Reading the interface of a minibinder against a DUF86 protein

The starting design is a 65-residue minibinder whose two helices lie against a largely helical face of its target, a DUF86 domain-containing protein from Pseudomonadota. All structures and binding effects described here are computed predictions, not measurements.

Target sequence: MKELRTEDYLEHIVDSSGDILSFTNGFTLEAFKADLRTQKAVVMSIIEIGEAATKIAASDPDFVAQNDGLPWSQMRGMRNRIAHGYFDIDLDIVWQTVVSAIPALNQQAEDLLNELREGSEPGPSPN

Starting design: MTANQKFLIFAQKFVKENEDIMAELEKNPGGEEGKRKYQDAEKNHAIASFFRAVTRVEVRKEAAQ

Predicted structure:
Amino acid sequence: MKELRTEDYLEHIVDSSGDILSFTNGFTLEAFKADLRTQKAVVMSIIEIGEAATKIAASDPDFVAQNDGLPWSQMRGMRNRIAHGYFDIDLDIVWQTVVSAIPALNQQAEDLLNELREGSEPGPSPN
Amino acid sequence: MTANQKFLIFAQKFVKENEDIMAELEKNPGGEEGKRKYQDAEKNHAIASFFRAVTRVEVRKEAAQ
């Protein structure tokens, strides 16, 4: 149980980023700014992404070095700086992150997870 | 400009805004309220830096296509 692997933490990143997309589906900026519960859920999920990235970097630094297409240090920075306490969140930053960065991260993490699970066997269409 | 290039401009502005807040409070700390504002700027900076990092990757992918 305490021996989670890189695959498990990467799946946490996929799940947490997917949760953000689900929580905010169909929202406008105005609706998001008015919905404290959704704001807190999004921030919690951002922290979870950072926590998972921190675990990967600590336990599998070679994986991090080999996969520099993900912003590992910035994901860790989110966990390191926002994991505690209350703060006046800039909802414009969070919203822009949700609408532009989170979909991209979710796809990047999912692609990487799929590659990791396929291991030494490439997909059905090797070139 | 692509959508990702526009997003990158937004991310850079958010990063700079919070860096400027932190820099001003390093010069003129403002007591307990200033300390709280500095901490908030650090946290918002971390989110903005993540936003910028992901968006840079997307812009690079577009340039390679």

The binder's second helix makes most of the contacts. Toward one end, its D40, K43 and N44 meet the target loop around H84, D88 and D90. In the middle, binder I47 rests on target I82 and I93, and binder F50 sits among mostly nonpolar side chains. Farther along, binder E58 reaches target Q108. The first helix adds F7 and F14, beside the target helix that carries I93, Q96 and S100. Each design is compared with the parent, meaning the best design so far.

What happens when N44F puts an aromatic ring on the binder's second helix?

Result: The design underperforms badly in silico. Binder N44 hydrogen-bonds to the backbone of target D90 and lies against D90 and I93, whereas the mutant has no reliable placement. Phenylalanine cannot make that bond and is probably too bulky here.

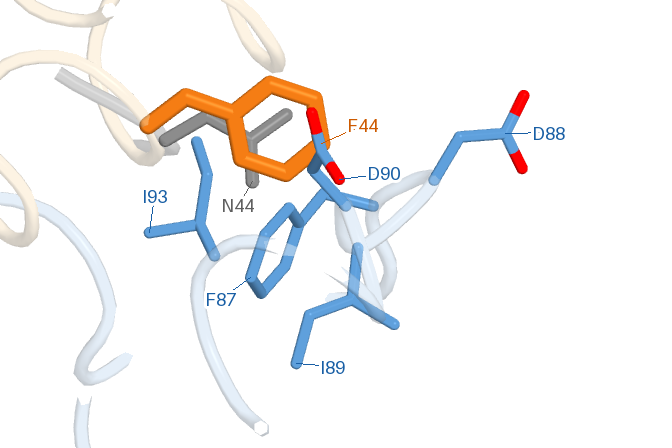
N44F laid onto the parent's pose near target F87, D88, I89, D90 and I93, with the old side chain gray, the new one orange and target residues blue. Each close-up shows one of several predicted models, with close polar atoms joined by dashes; the discussion ignores those that don't recur across predictions.

What about F10D, which trades a ring for an acid on the first helix?

Result: The mutation is predicted to be neutral, and the parent stays. Both side chains only graze target Q96, so in this background the position seems to have little to lose.

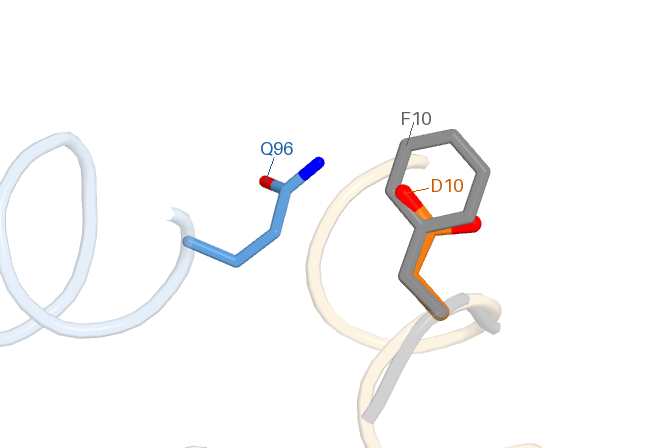
F10D beside target Q96.

How does the design fare with I47S, in the middle of the second helix?

Result: It comes out far behind in the prediction. Binder I47 nestles against target I82 and I93, and with serine no dependable pose emerges. A small polar side chain presumably leaves these hydrophobic neighbours without a partner.

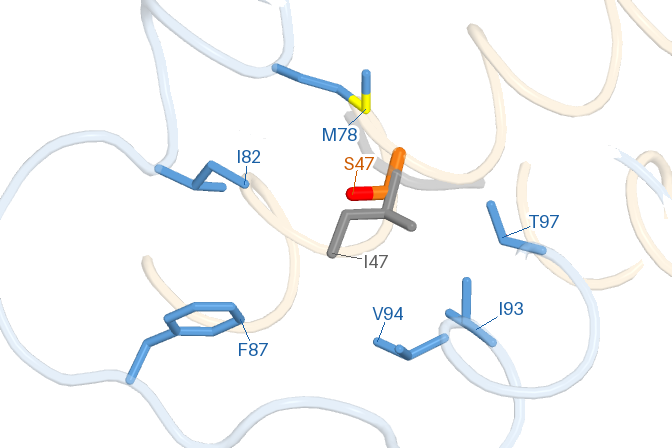
I47S overlaid on the parent's pose, with target M78, I82, F87, I93, V94 and T97.

One helical turn along, what does F51L do?

Result: The predicted effect is strongly positive, and this design becomes the parent. Binder L51 leans on target Q96 just as phenylalanine does, and binder F7 now reaches Q96 too. So small a change in contacts hardly explains the gain, though leucine may fit the target helix more easily than a rigid ring.

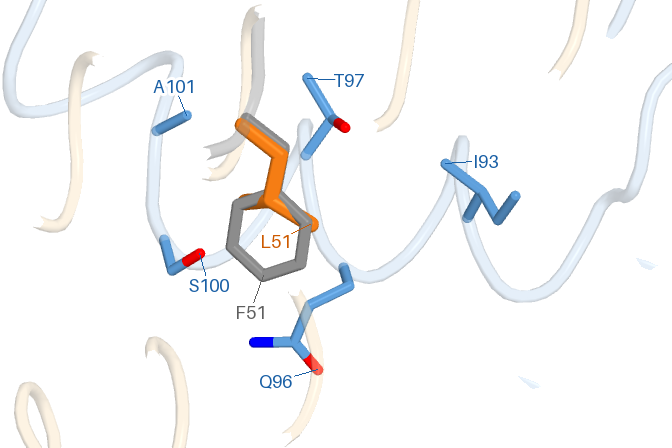
F51L with target I93, Q96, T97, S100 and A101.

With L51 in place, what follows from N44E?

Result: The mutation is predicted to be highly deleterious. The parent's hydrogen bond to the backbone of target D90 gives way to an uncertain pose. Glutamate is longer, lacks the amide donor and brings negative charge toward target D88 and D90. Together with N44F, this suggests that both the size and the bonding pattern of asparagine matter.

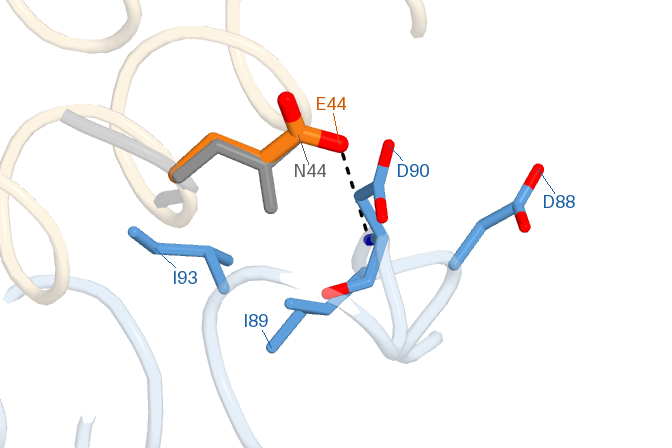
N44E with target D88, I89, D90 and I93.

Suppose L51Q makes position 51 polar: what then?

Result: The design falls far behind its parent in the prediction. Binder Q51 exchanges leucine's contact with target Q96 for a hydrogen bond to T97. Binder F10 and V54 gain contacts, but F14 leaves target D92 and Q96, and N44 loses its bond to the target backbone. The new bond probably fails to repay the cost of taking an amide out of water, and leucine stays.

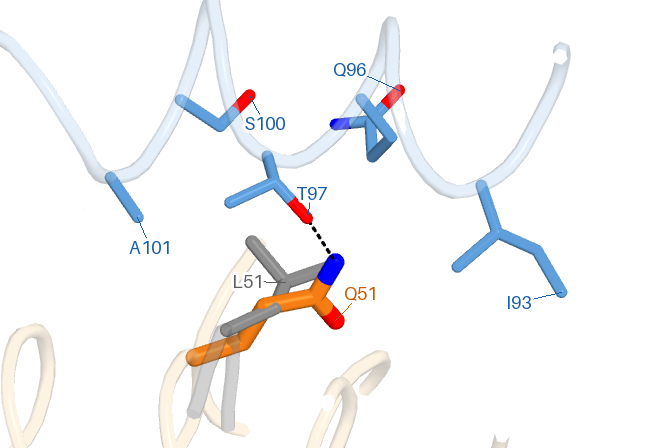
L51Q with target I93, Q96, T97, S100 and A101.

What does A46D, a new acid on the second helix, bring?

Result: It is expected to hurt severely. Binder A46 sits against target R81, and the aspartate variant cannot be placed with confidence. An acid beside an arginine looks attractive, but a salt bridge needs suitable geometry, and this short side chain may instead hold its charge against the target helix.

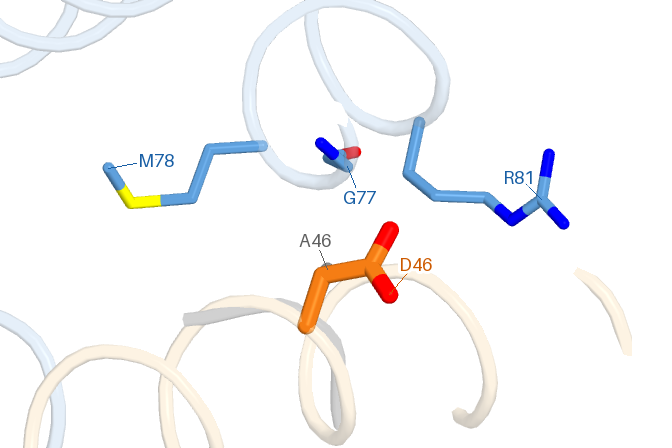
A46D laid onto the parent's pose, with target G77, M78 and R81.

How does F50V, one hydrophobic residue for another, compare?

Result: The predicted effect is strongly negative. The ring of binder F50 touches target P71, Q74, M75, M78, T97 and L105, while valine yields no convincing pose. Hydrophobicity alone appears insufficient without the reach to fill this pocket.

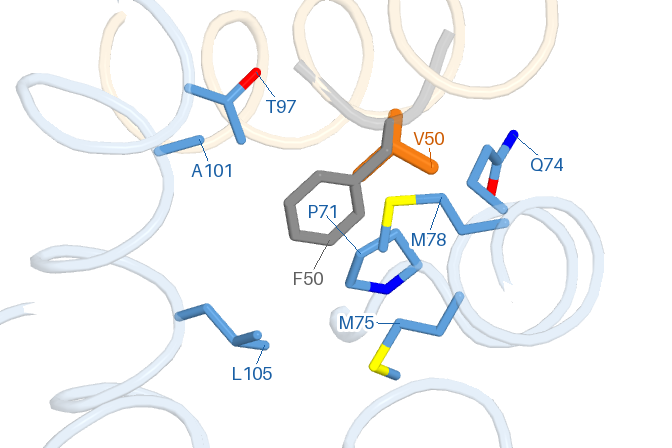
F50V overlaid on the parent's pose, with target P71, Q74, M75, M78, T97, A101 and L105.

Back on the first helix, what comes of adding a hydroxyl through F7Y?

Result: The design is about level with the parent in silico and is not kept. Either ring lies on target Q96 and S100, and the hydroxyl finds no new partner.

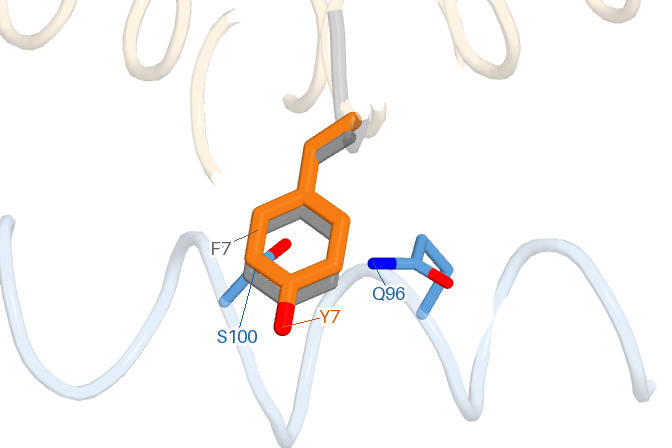
F7Y beside target Q96 and S100.

What if K43E reverses a charge on the second helix?

Result: This design underperforms by a wide margin in silico. In the parent, binder K43 lies along target R81 and hydrogen-bonds to the backbone of G85. The mutant has no trustworthy pose. Glutamate cannot donate such a bond, and the loop's acidic D88 and D90 may repel it.

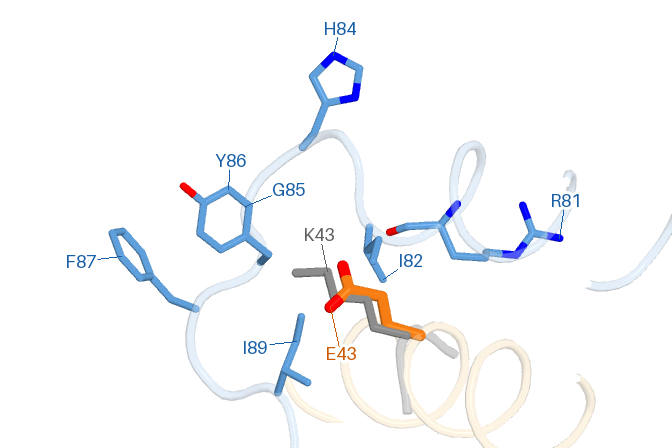
K43E laid onto the parent's pose, with target R81, I82, H84, G85, Y86, F87 and I89.

Near the end of that helix, what is the effect of E58A?

Result: The mutation is predicted to be deleterious. Binder E58 rests on target A104 and hydrogen-bonds to Q108, while alanine keeps no lasting contact. It is probably too short to hold this edge of the interface.

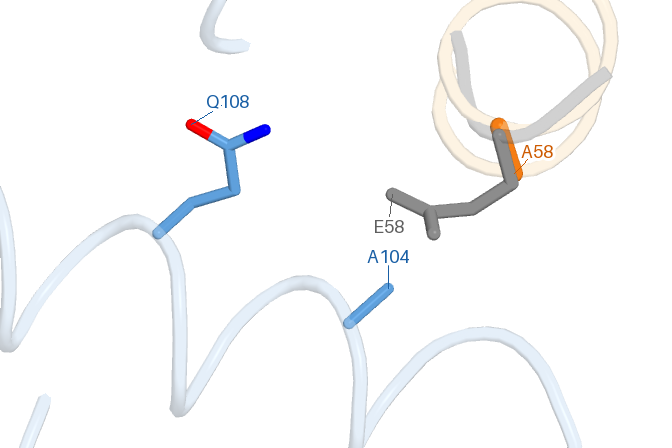
E58A with target A104 and Q108.

What do F7A and V57T, one on each helix, do together?

Result: The pair outperforms the parent in silico, and both are carried forward. Binder A7 only brushes target Q96 and S100, where the ring made firm contact, and T57 skims target G69 and Q108 as valine did. Meanwhile binder F10 settles onto target D92, I93 and Q96, and binder F14 gives up D92 and Q96. Removing the ring may let the first helix reseat, but neither mutation is tested alone, so neither can take the credit.

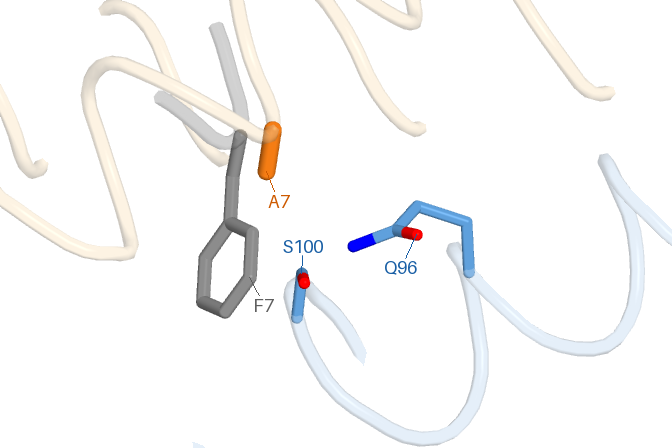
F7A beside target Q96 and S100.

In this new parent, how does F14K on the first helix play out?

Result: It comes out ahead in the prediction and becomes the parent. Binder F14 lies against target D90 and I93. Lysine keeps the I93 contact and forms a salt bridge with D90. Its hydrocarbon stem and charged tip plausibly suit a spot where a nonpolar patch meets an acid.

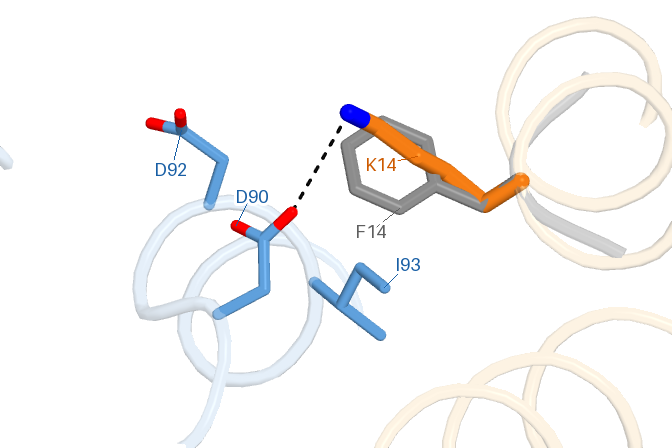
F14K with target D90, D92 and I93.

What about R36K, an exchange of basic residues early in the second helix?

Result: The predicted effect is neutral, so arginine stays. Neither side chain has a persistent contact with the target, and the charge is unchanged.

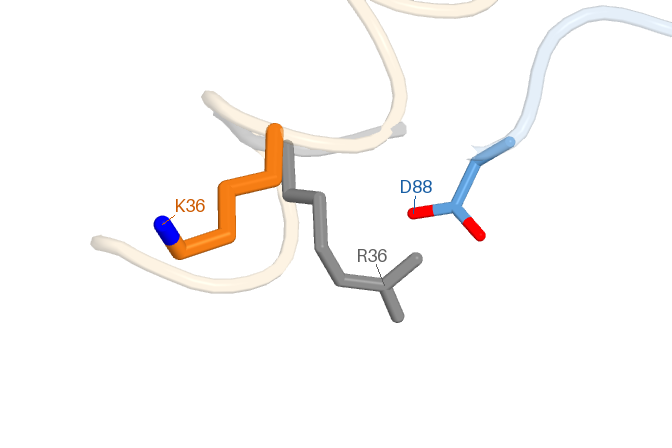
R36K with target D88.

How do E42W and E58L, both on the second helix, fare as a pair?

Result: They roughly tie with the parent in the prediction and are not adopted. Binder W42 keeps glutamate's contact with target R81 and adds a backbone hydrogen bond to it. Binder L58 still touches target A104 but loses the bond to Q108. Elsewhere, hydrogen bonds to the target loop appear while some packing by binder N44, I47 and F50 disappears. Gains and losses may cancel, though the separate effects are unknown.

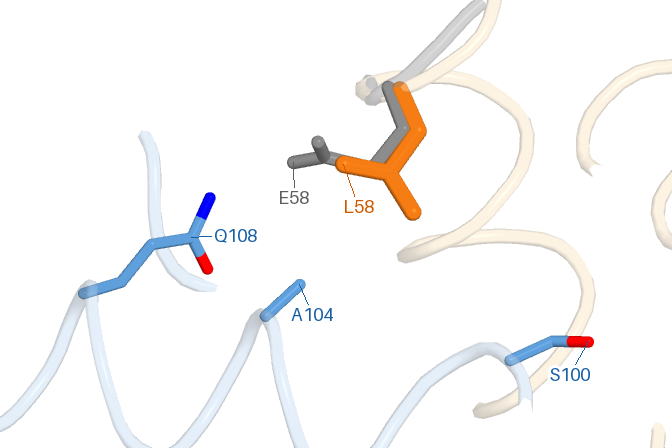
E58L with target S100, A104 and Q108.

What happens when D40Q removes an acid from the second helix?

Result: It is expected neither to help nor to hurt, and the parent stands. Binder D40 sits near the like charge of target D88. Glutamine touches D88 and bonds to its backbone, and binder K43 gains a salt bridge with it. These favorable-looking contacts do not explain the flat outcome, although polar pairings often gain little when water competes for them.

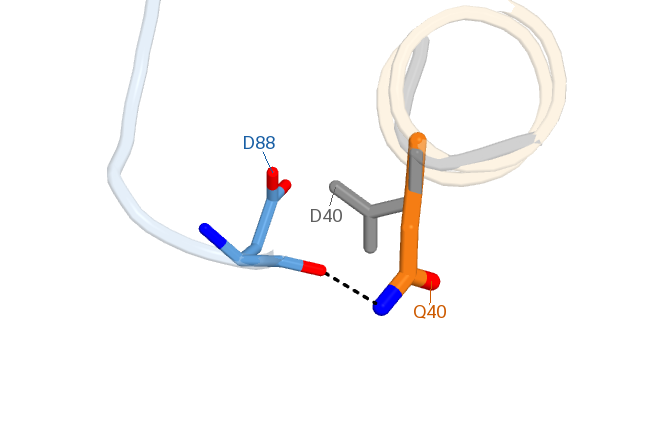
D40Q beside target D88.

And if Q39E adds an acid one position earlier?

Result: The design about matches the parent in silico and is set aside. Neither residue at position 39 steadily engages the target, which probably explains the tolerance. Binder E42 loses its contact with target R81 at no evident cost.

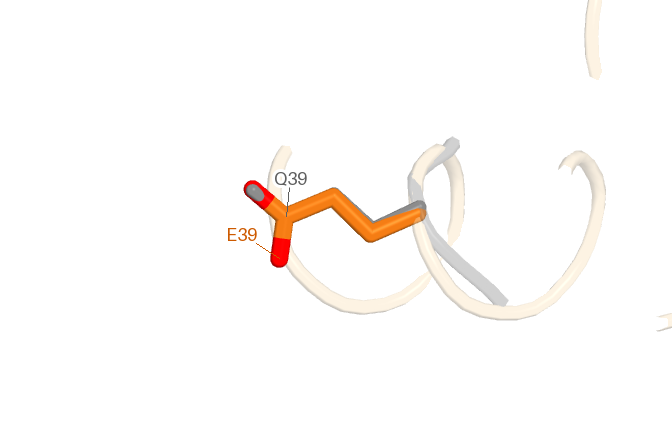
Q39E, with no target residue close enough to be drawn.

What does the long, basic side chain of A46R do?

Result: The mutation is predicted to be neutral, and alanine is retained. Binder R46 trades the contact with target R81 for packing and a backbone hydrogen bond at G77. Binder K43 and I47 lose touch with target I82, perhaps offsetting that gain. Since arginine is accommodated, the trouble with aspartate here is more likely its short reach and negative charge than added bulk.

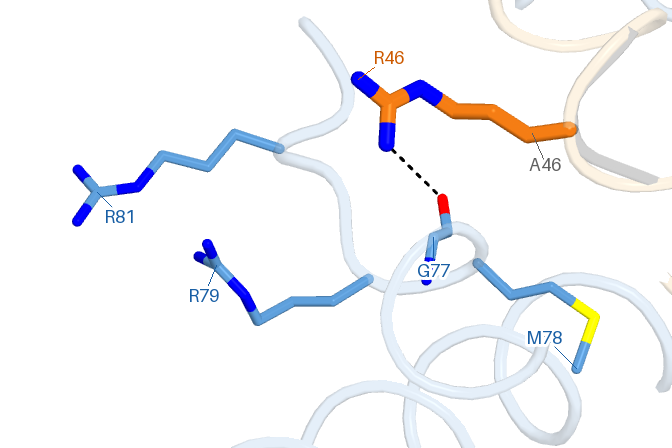
A46R with target G77, M78, R79 and R81.

The best design overall carries F7A, F14K, F51L and V57T. It comes out far ahead of the start in the prediction, with a confidently modelled interface.

Final design: MTANQKALIFAQKKVKENEDIMAELEKNPGGEEGKRKYQDAEKNHAIASFLRAVTRTEVRKEAAQ

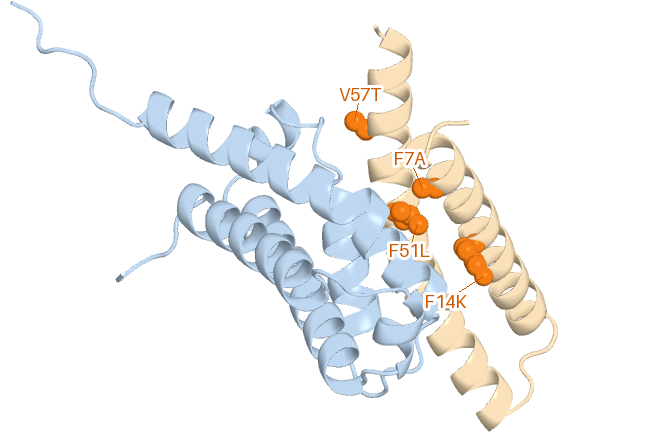
The whole final complex, with the target pale blue, the binder pale orange and the side chains that differ from the start as orange spheres.

What, then, does this target want from a binder? The predictions favor a hydrophobic centre on the second helix: a large ring at position 50 for the pocket around target M75, M78 and L105, isoleucine at 47 against target I82 and I93, and leucine at 51, in preference to phenylalanine or glutamine, beside target Q96.

Around that centre, they favor particular polar partners. Binder N44 bonds to the backbone of target D90, binder K14 pairs with its side chain, and binder K43 sits by the same loop. At the opposite edge, position 58 seems to need enough length to reach target A104, as glutamate has. On the first helix, position 7 can be small, at least alongside T57, with binder F10 then lying on target I93 and Q96. Binder positions 36, 39 and 40 tolerate the substitutions tried.

The predictions argue against shrinking binder residues 47 or 50, making 47 or 51 polar, putting a ring at 44, cutting 58 back to alanine, and placing an acid at 43, 44 or 46.